Substitutions in a nanobody designed against Immunity protein 22

The target is Immunity protein 22 from Bacillaceae: MEQIGYVSLWIGKFSTSEELEKYLLVAYTEDGDAVPSQFEKDFKVDYFDEDFSEAHYANQDMRKLSHLLEGCSYDDVVIPNFVEKYREYLPDGFNSMILIYDFQHNKKSDNEIKGVKYLGSIRYE

The starting binder is a nanobody of 122 residues: QVQLQESGGGSVQAGGSLKLSCAASGRTVRLKAIGWFRQAPGQDREFVATILWFGGTKYADSVKGRFTISRDNAKNTGYLQMNSLKPEDTAVYYCAANVLGVPRYEADYDYWGQGTQVTVSS

Structure prediction before any mutation:
């Protein structure tokens, strides 16, 4: 849910950047109603502002969280805060990340859903 | 499909200024990052600048302090203000866009414009 000054992070396993795009795609009905993305369905994210999301697909498995997050908005704060609160080293196979700014996801499980896992939230402002 | 169209190119004397625009049209996908690249004859295409949705920017060292990238998210449009232009800035300038939000390499940009010529005379 919206929480100004927080950012939430998922890590993921995707074969292509196009797969990640499709996973995050919000479609619209003829009446203009949003159809939730598969990401929103999997993690039961009721609403977030797509303008506040950032994602990256690396064309290789990433060993370090800091490298996976390089170049995101506010990365001079986001990277150290995630690395400090969570582990630097990623499990095998992860090559993608999804950030939602001004949003704090209600952490639940360590469960991986279709190769995507919620890591956590940190304060960036 | 997203279409990118550059405008604002042209000829200018050294020391002059130009402002390039990159207008996006097509479907409603948001351009999370907008970048500018340039290619001079006989050279590889090189990075110039990028701007993220929230306004974070990066510049090639060769243009820092002279070029300013900006965007108008409501118009889905990016801009490159080029000041203190030098003959070595002569190139075709390409607008590019990424829809995921954090491009690191040229290959991460999903959409490209056709390019606009910038010529800087001594």
């Amino acid at each position: 849910m919206e929480q100004i000054g927080y950012v939430s992070l998922w890590i993921g396993k995707f074969s292509t950047s196009e797969e990640l795009e499709k996973y995050l795609l919000v479609a619209y009905t003829e009446d203009g109603d949003a159809v939730p993305s598969q990401f929103e369905k999997d993690f039961k994210v009721d609403y977030f502002d797509e303008d506040f999301s950032e994602a990256h697909y690396a064309n290789q498995d990433m060993r370090k969280l800091s490298h996976l997050l390089e170049g995101c908005s506010y990365d001079d704060v986001v990277i150290p805060n995630f690395v400090e609160k969570y582990r630097e080293y990623l499990p095998d196979g992860f090559n993608s990340m999804i950030l939602i700014y001004d949003f704090q996801h209600n952490k639940k499980s360590d469960n991986e859903i279709k190769g995507v896992k919620y890591l956590g939230s940190i304060r960036y402002e | 499909q997203v279409q990118l169209q550059e405008s604002g190119g042209g000829s200018v004397q050294a020391g002059g200024s130009l402002k390039l625009s990159c207008a996006a049209s097509g479907r409603t996908v948001r351009l999370k990052a907008i970048g500018w690249f340039r290619q001079a004859p006989g050279q590889d295409r090189e990075f110039v600048a990028t701007i993220l949705w929230f306004g974070g920017t990066k510049y090639a060292d060769s243009v820092k302090g002279r070029f300013t990238i900006s965007r108008d998210n409501a118009k889905n449009t990016g801009y490159l203000q080029m000041n203190s232009l030098k003959p070595e800035d002569t190139a075709v300038y390409y607008c590019a866009a990424n829809v995921l939000g954090v491009p690191r390499y040229e290959a991460d940009y999903d959409y490209w414009g056709q390019g606009t010529q910038v010529t800087v005379s001594s």

The site includes an acidic loop at target E50 and D51, a strand from S53 to Y57, a helix carrying L20 and E21, and a helix and loop around E70. Binder R30 and K32 in CDR1 and W53 and F54 in CDR2 meet the acidic loop and the start of the strand. In CDR3, binder L100 and V102 pair backbone to backbone with target A55, while binder R104 reaches toward target E70. Numbering runs sequentially along each chain, without an antibody scheme.

All structures and binding effects here come from computed models of the complex, and none is measured. Each candidate carries substitutions in the binder and is compared with the parent sequence, the best design up to that point.

How does F54Y compare with the parent sequence? It probably underperforms and is set aside. Binder F54 rests against target F52, E54 and Y101. Tyrosine trades the E54 contact for packing on target D51 and hydrogen bonds to the backbone of D51 and F52. Those bonds may not repay the cost of taking a hydroxyl out of water.

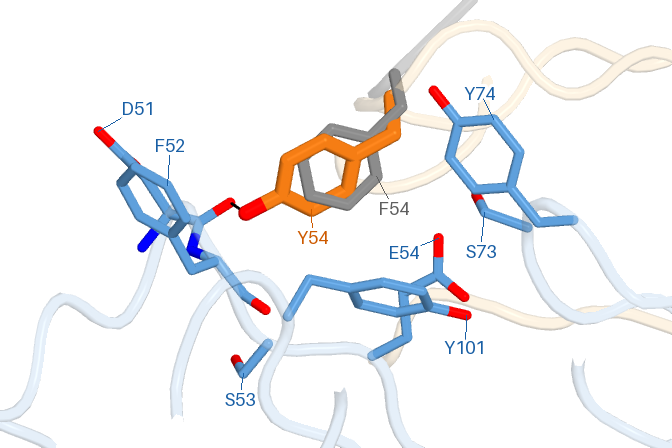
F54Y near target D51, F52, E54 and Y101, with the old side chain in gray, the new one in orange and target residues in blue. In every panel, a dashed line is a polar contact in that particular model; the description keeps to bonds found in a majority of the models.

What happens to binding with F54S+L100Y? It is predicted to fall sharply. The model cannot place this candidate reliably, so its contacts are unknown. Serine removes the ring that met target F52 and Y101, and tyrosine may be too bulky where leucine fitted against target L20, E21 and A55. Either change could be responsible.

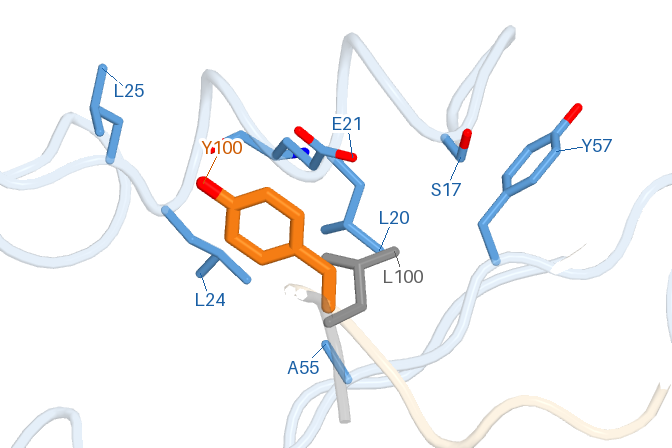
L100Y near target L20, E21 and A55, with the candidate laid onto the parent's pose.

Would you expect V102T to loosen the binder's hold? No, the predicted hold is about the same, and valine stays. Threonine, similar in shape, still lies against target E54, C72 and M97 and hydrogen bonds with A55 and H56, though packing on G71 is lost. The site seems to tolerate a hydroxyl without rewarding it.

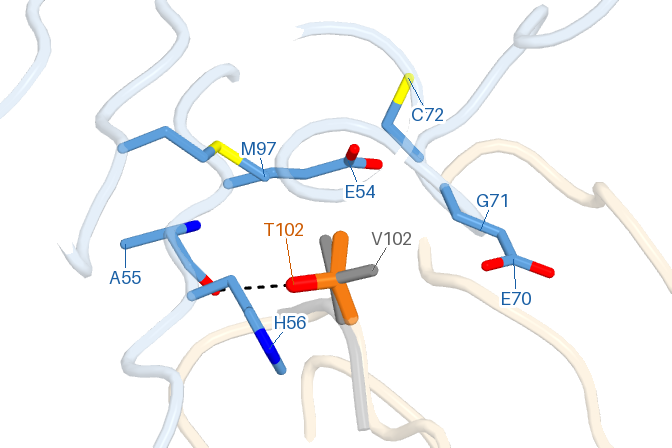
V102T among target E54, A55, H56, C72 and M97.

Does L52G+D110A weaken the interaction? Yes, it is predicted to weaken. Binder L52 only grazes target E54 and G71 to S73, and binder D110 sits near the like charge of target E21. Neither replacement makes a steady contact. Binder R104 gains a salt bridge to target E70, but backbone pairing with target A55 shifts from binder V102 to G101, and V102 loses its packing on target E54 and its bond to H56. This rearrangement may outweigh any relief of repulsion, though it cannot be assigned to either substitution.

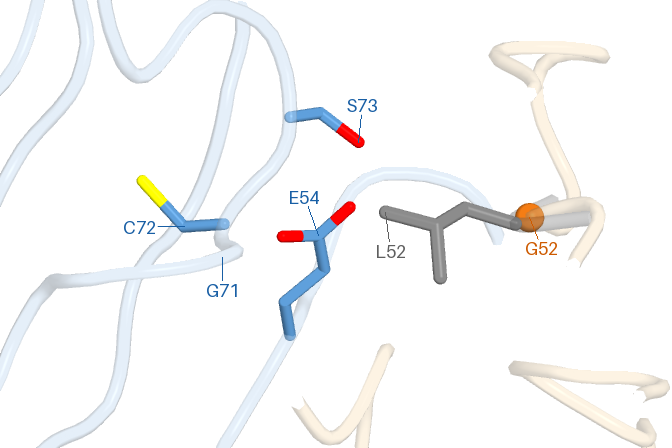
L52G beside target E54, G71, C72 and S73.

How does F54W+D108E fare against the parent sequence? It probably does far worse, and no dependable pose emerges. Tryptophan may crowd the space by target F52 and Y101, whereas binder D108 only brushes target H56. That makes position 54 the likelier cause, but the pair does not separate them.

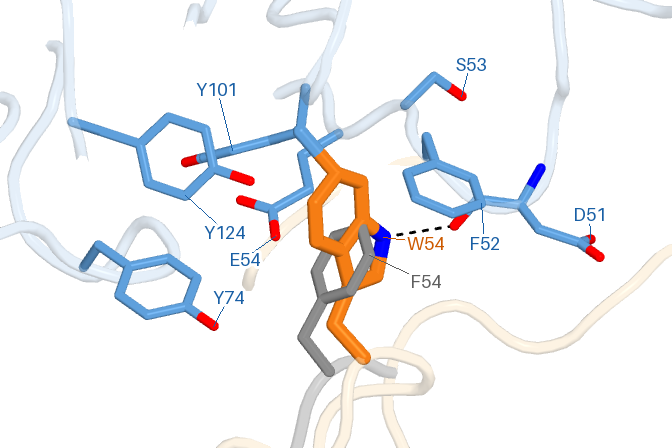
F54W near target D51, F52, E54 and Y101.

What happens to binding with F54G+R104K? It likely goes down. Glycine gives up the packing against target F52, E54 and Y101. Lysine, like arginine, lies along target H56 and E70 and bonds to the backbone of H67 and L68, but lacks the bond to the E70 backbone. Binder R30 gains packing on target E50. The missing ring looks like the larger loss, although that is an inference.

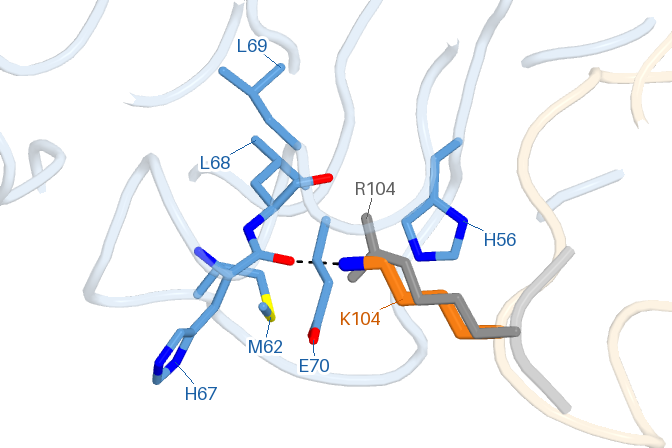
R104K beside target H56, H67, L68 and E70.

Would you expect L100D+G101A to loosen the hold? Yes, the predicted hold is much looser, with no trustworthy placement of the binder. Aspartate would put a negative charge beside target E21 and remove nonpolar contact with L20. Binder G101 skims target E54 and A55, and adding a methyl there might disturb the neighboring backbone pairing. Both could contribute.

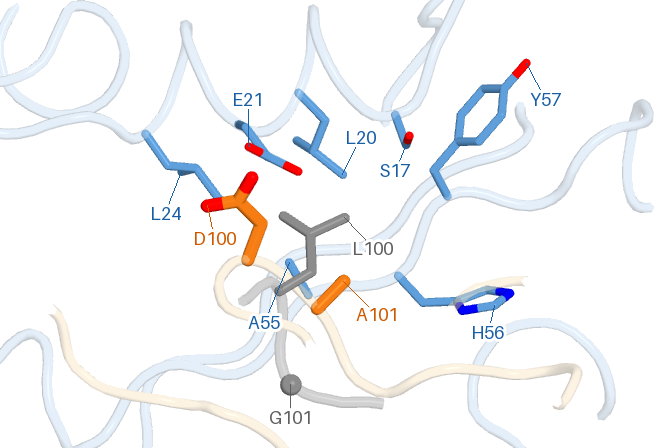
L100D+G101A near target L20, E21, A55 and H56, with the candidate laid onto the parent's pose.

Does V102P weaken the interaction? Yes, the modelled interaction is weaker. Proline still touches target G71, C72 and M97 and keeps the bond to H56, but loses packing on E54 and backbone pairing with A55. Proline has no amide hydrogen to donate, which plausibly explains why it falls short where threonine does not.

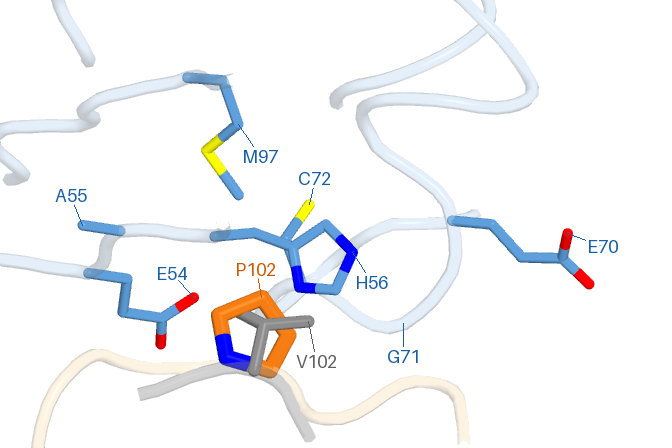
V102P among target A55, H56, G71, C72 and M97.

How does G56Y compare with the parent sequence? It probably outperforms it and becomes the new parent. Binder G56 has no lasting contact, whereas tyrosine lies against target S73 and D75 and hydrogen bonds to D75. Binder F54 also picks up packing on target D51. The gain seems to come from extending the interface while preserving existing contacts.

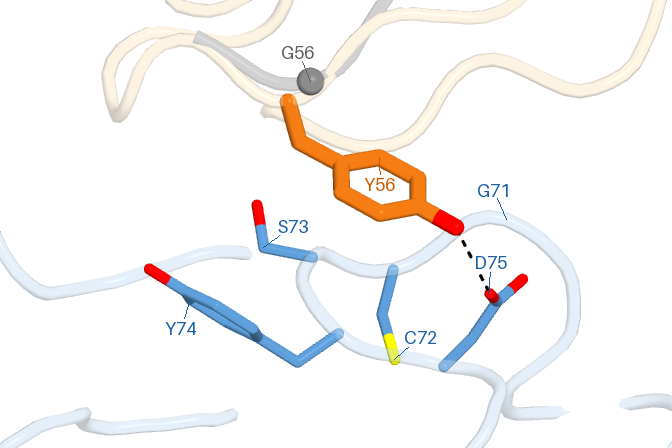
G56Y beside target C72, S73, Y74 and D75.

What happens to binding when L52I is added? It likely drops a long way. Binder L52 now packs against target C72, but isoleucine only grazes target E54 and S73. Binder F54 loses its packing on target D51 and E54, and binder Y56 moves its hydrogen bond from target D75 to the Y74 backbone. A new hydrogen bond from binder W53 to target D51 and a salt bridge from binder K58 to target D75 do not compensate. Branching closer to the backbone may shift how CDR2 sits.

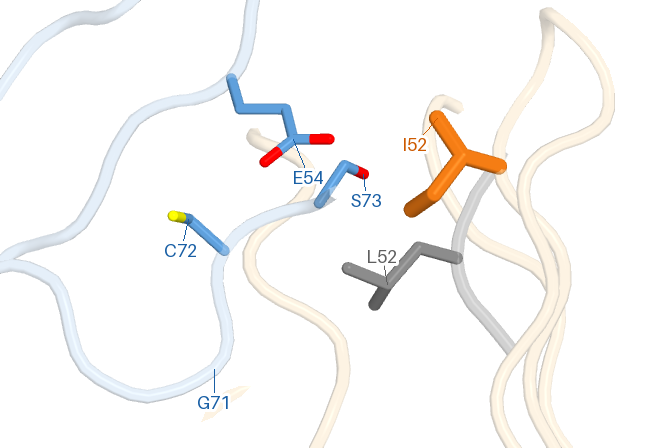
L52I beside target E54, G71, C72 and S73.

Would you expect K58R to loosen the hold? No, the computed hold is essentially unchanged, and lysine stays. Binder K58 scarcely reaches target G71, and arginine finds no steady partner, so little appears to be at stake in this exchange.

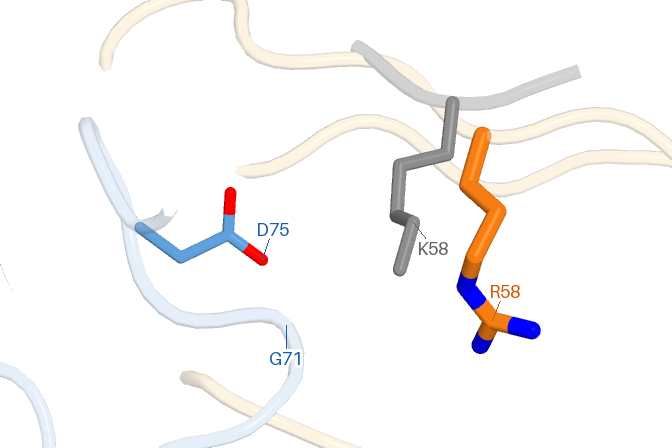
K58R near target G71 and D75.

Does R30K+R104K weaken the interaction? No, it is predicted to tighten, and both substitutions are carried forward. In the parent sequence, binder R30 forms salt bridges with target E50 and D51 and packs against D51, while lysine keeps only the D51 bridge. Binder K104 retains arginine's contacts except the bond to the target E70 backbone, and binder V102 gains packing on target A55. These contacts do not readily explain the improvement, and neither lysine can be credited alone.

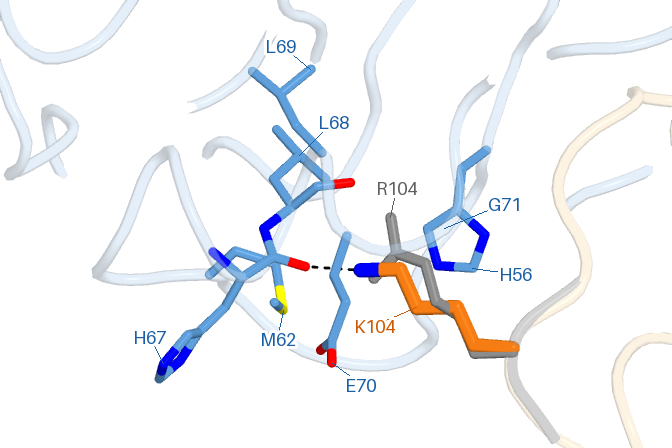
R104K near target H56, H67, L68, E70 and G71.

How does F54L fare against this parent sequence? It probably does better and is kept. Phenylalanine touches target D51, F52, E54 and Y101, while leucine touches only the aromatic F52 and Y101. A smaller nonpolar side chain may fit those rings without covering acidic groups that favor water. A longer list of contacts need not mean better predicted binding.

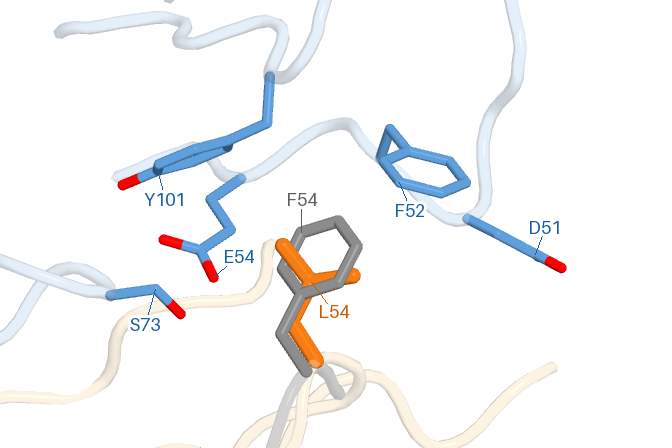
F54L near target D51, F52, E54 and Y101.

What happens to binding with L54V+G101K? It likely falls steeply, and the model settles on no reliable arrangement. Valine may be too short to reach target F52 and Y101, and lysine adds a long charged chain where glycine passes close to target E54 and A55. Their separate effects are unknown.

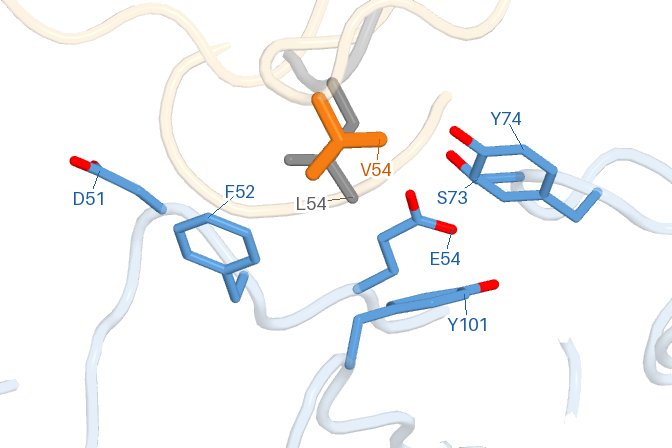
L54V near target D51, F52, E54 and Y101.

Would you expect K104D to loosen the hold? Yes, it loosens in the prediction. Aspartate barely reaches target H56, giving up lysine's packing there and on E70, along with the bonds to the backbone of H67 and L68. A short acid cannot donate hydrogen bonds to those carbonyls and may be repelled by target E70.

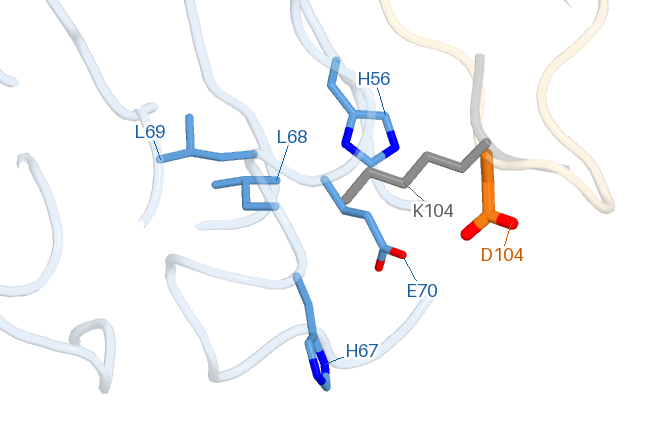
K104D beside target H56, H67, L68 and E70.

Does L100H weaken the interaction? Yes, it is predicted to, so leucine stays. The binder adopts a different pose, in which histidine packs and pairs its backbone with target Y74. Leucine's contacts with target L20, E21 and A55 are gone, suggesting that it helps anchor CDR3 in the original pose.

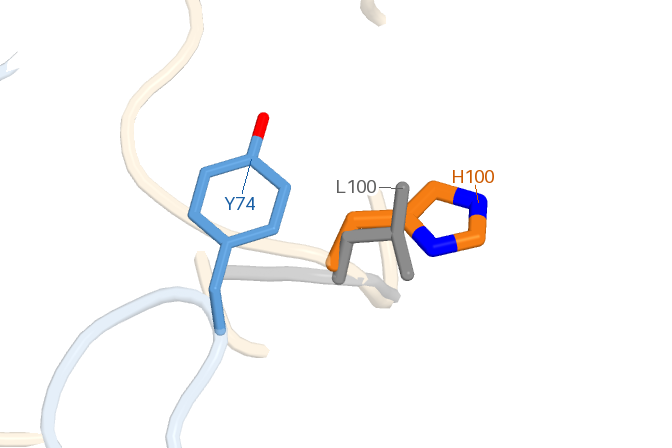
L100H beside target Y74, with the parent binder laid onto the new pose.

The best design is R30K+F54L+G56Y+R104K, which has a confidently modelled interface and is predicted to bind far better than the start: QVQLQESGGGSVQAGGSLKLSCAASGRTVKLKAIGWFRQAPGQDREFVATILWLGYTKYADSVKGRFTISRDNAKNTGYLQMNSLKPEDTAVYYCAANVLGVPKYEADYDYWGQGTQVTVSS

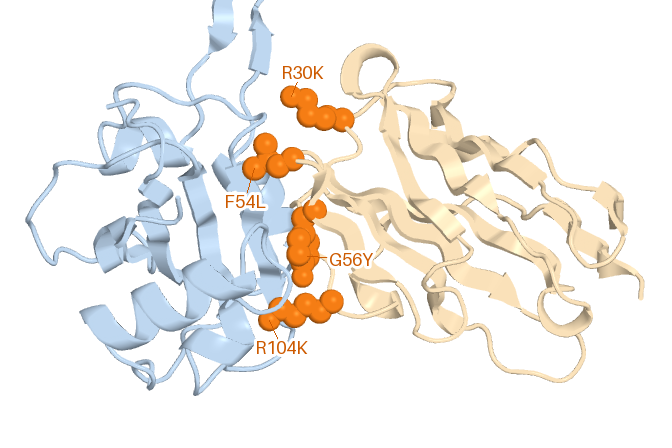
The final complex, with the target in pale blue, the binder in pale orange and the side chains that differ from the start as orange spheres.

The predictions favor a binder whose CDR3 backbone pairs with target A55. Leucine at binder position 100 covers target L20 and E21, and valine or threonine at binder 102 fits against target C72 and M97. Glycine between them is the safe choice, although its replacements appear only alongside other substitutions. Binder 104 suits a long, positive hydrogen bond donor that reaches the backbone of target H67 and L68.

In CDR2, the models prefer leucine at 52 against target C72, leucine at 54 against target F52 and Y101, and tyrosine at 56 reaching target S73 and D75. Binder K30, K32 and W53 hold the region around the target's acidic loop. The predictions argue against isoleucine at binder 52, tyrosine at 54, histidine at 100, proline at 102 and aspartate at 104. With less certainty, because the evidence comes from paired substitutions, they also discourage small or very bulky residues at 54 and aspartate or tyrosine at 100.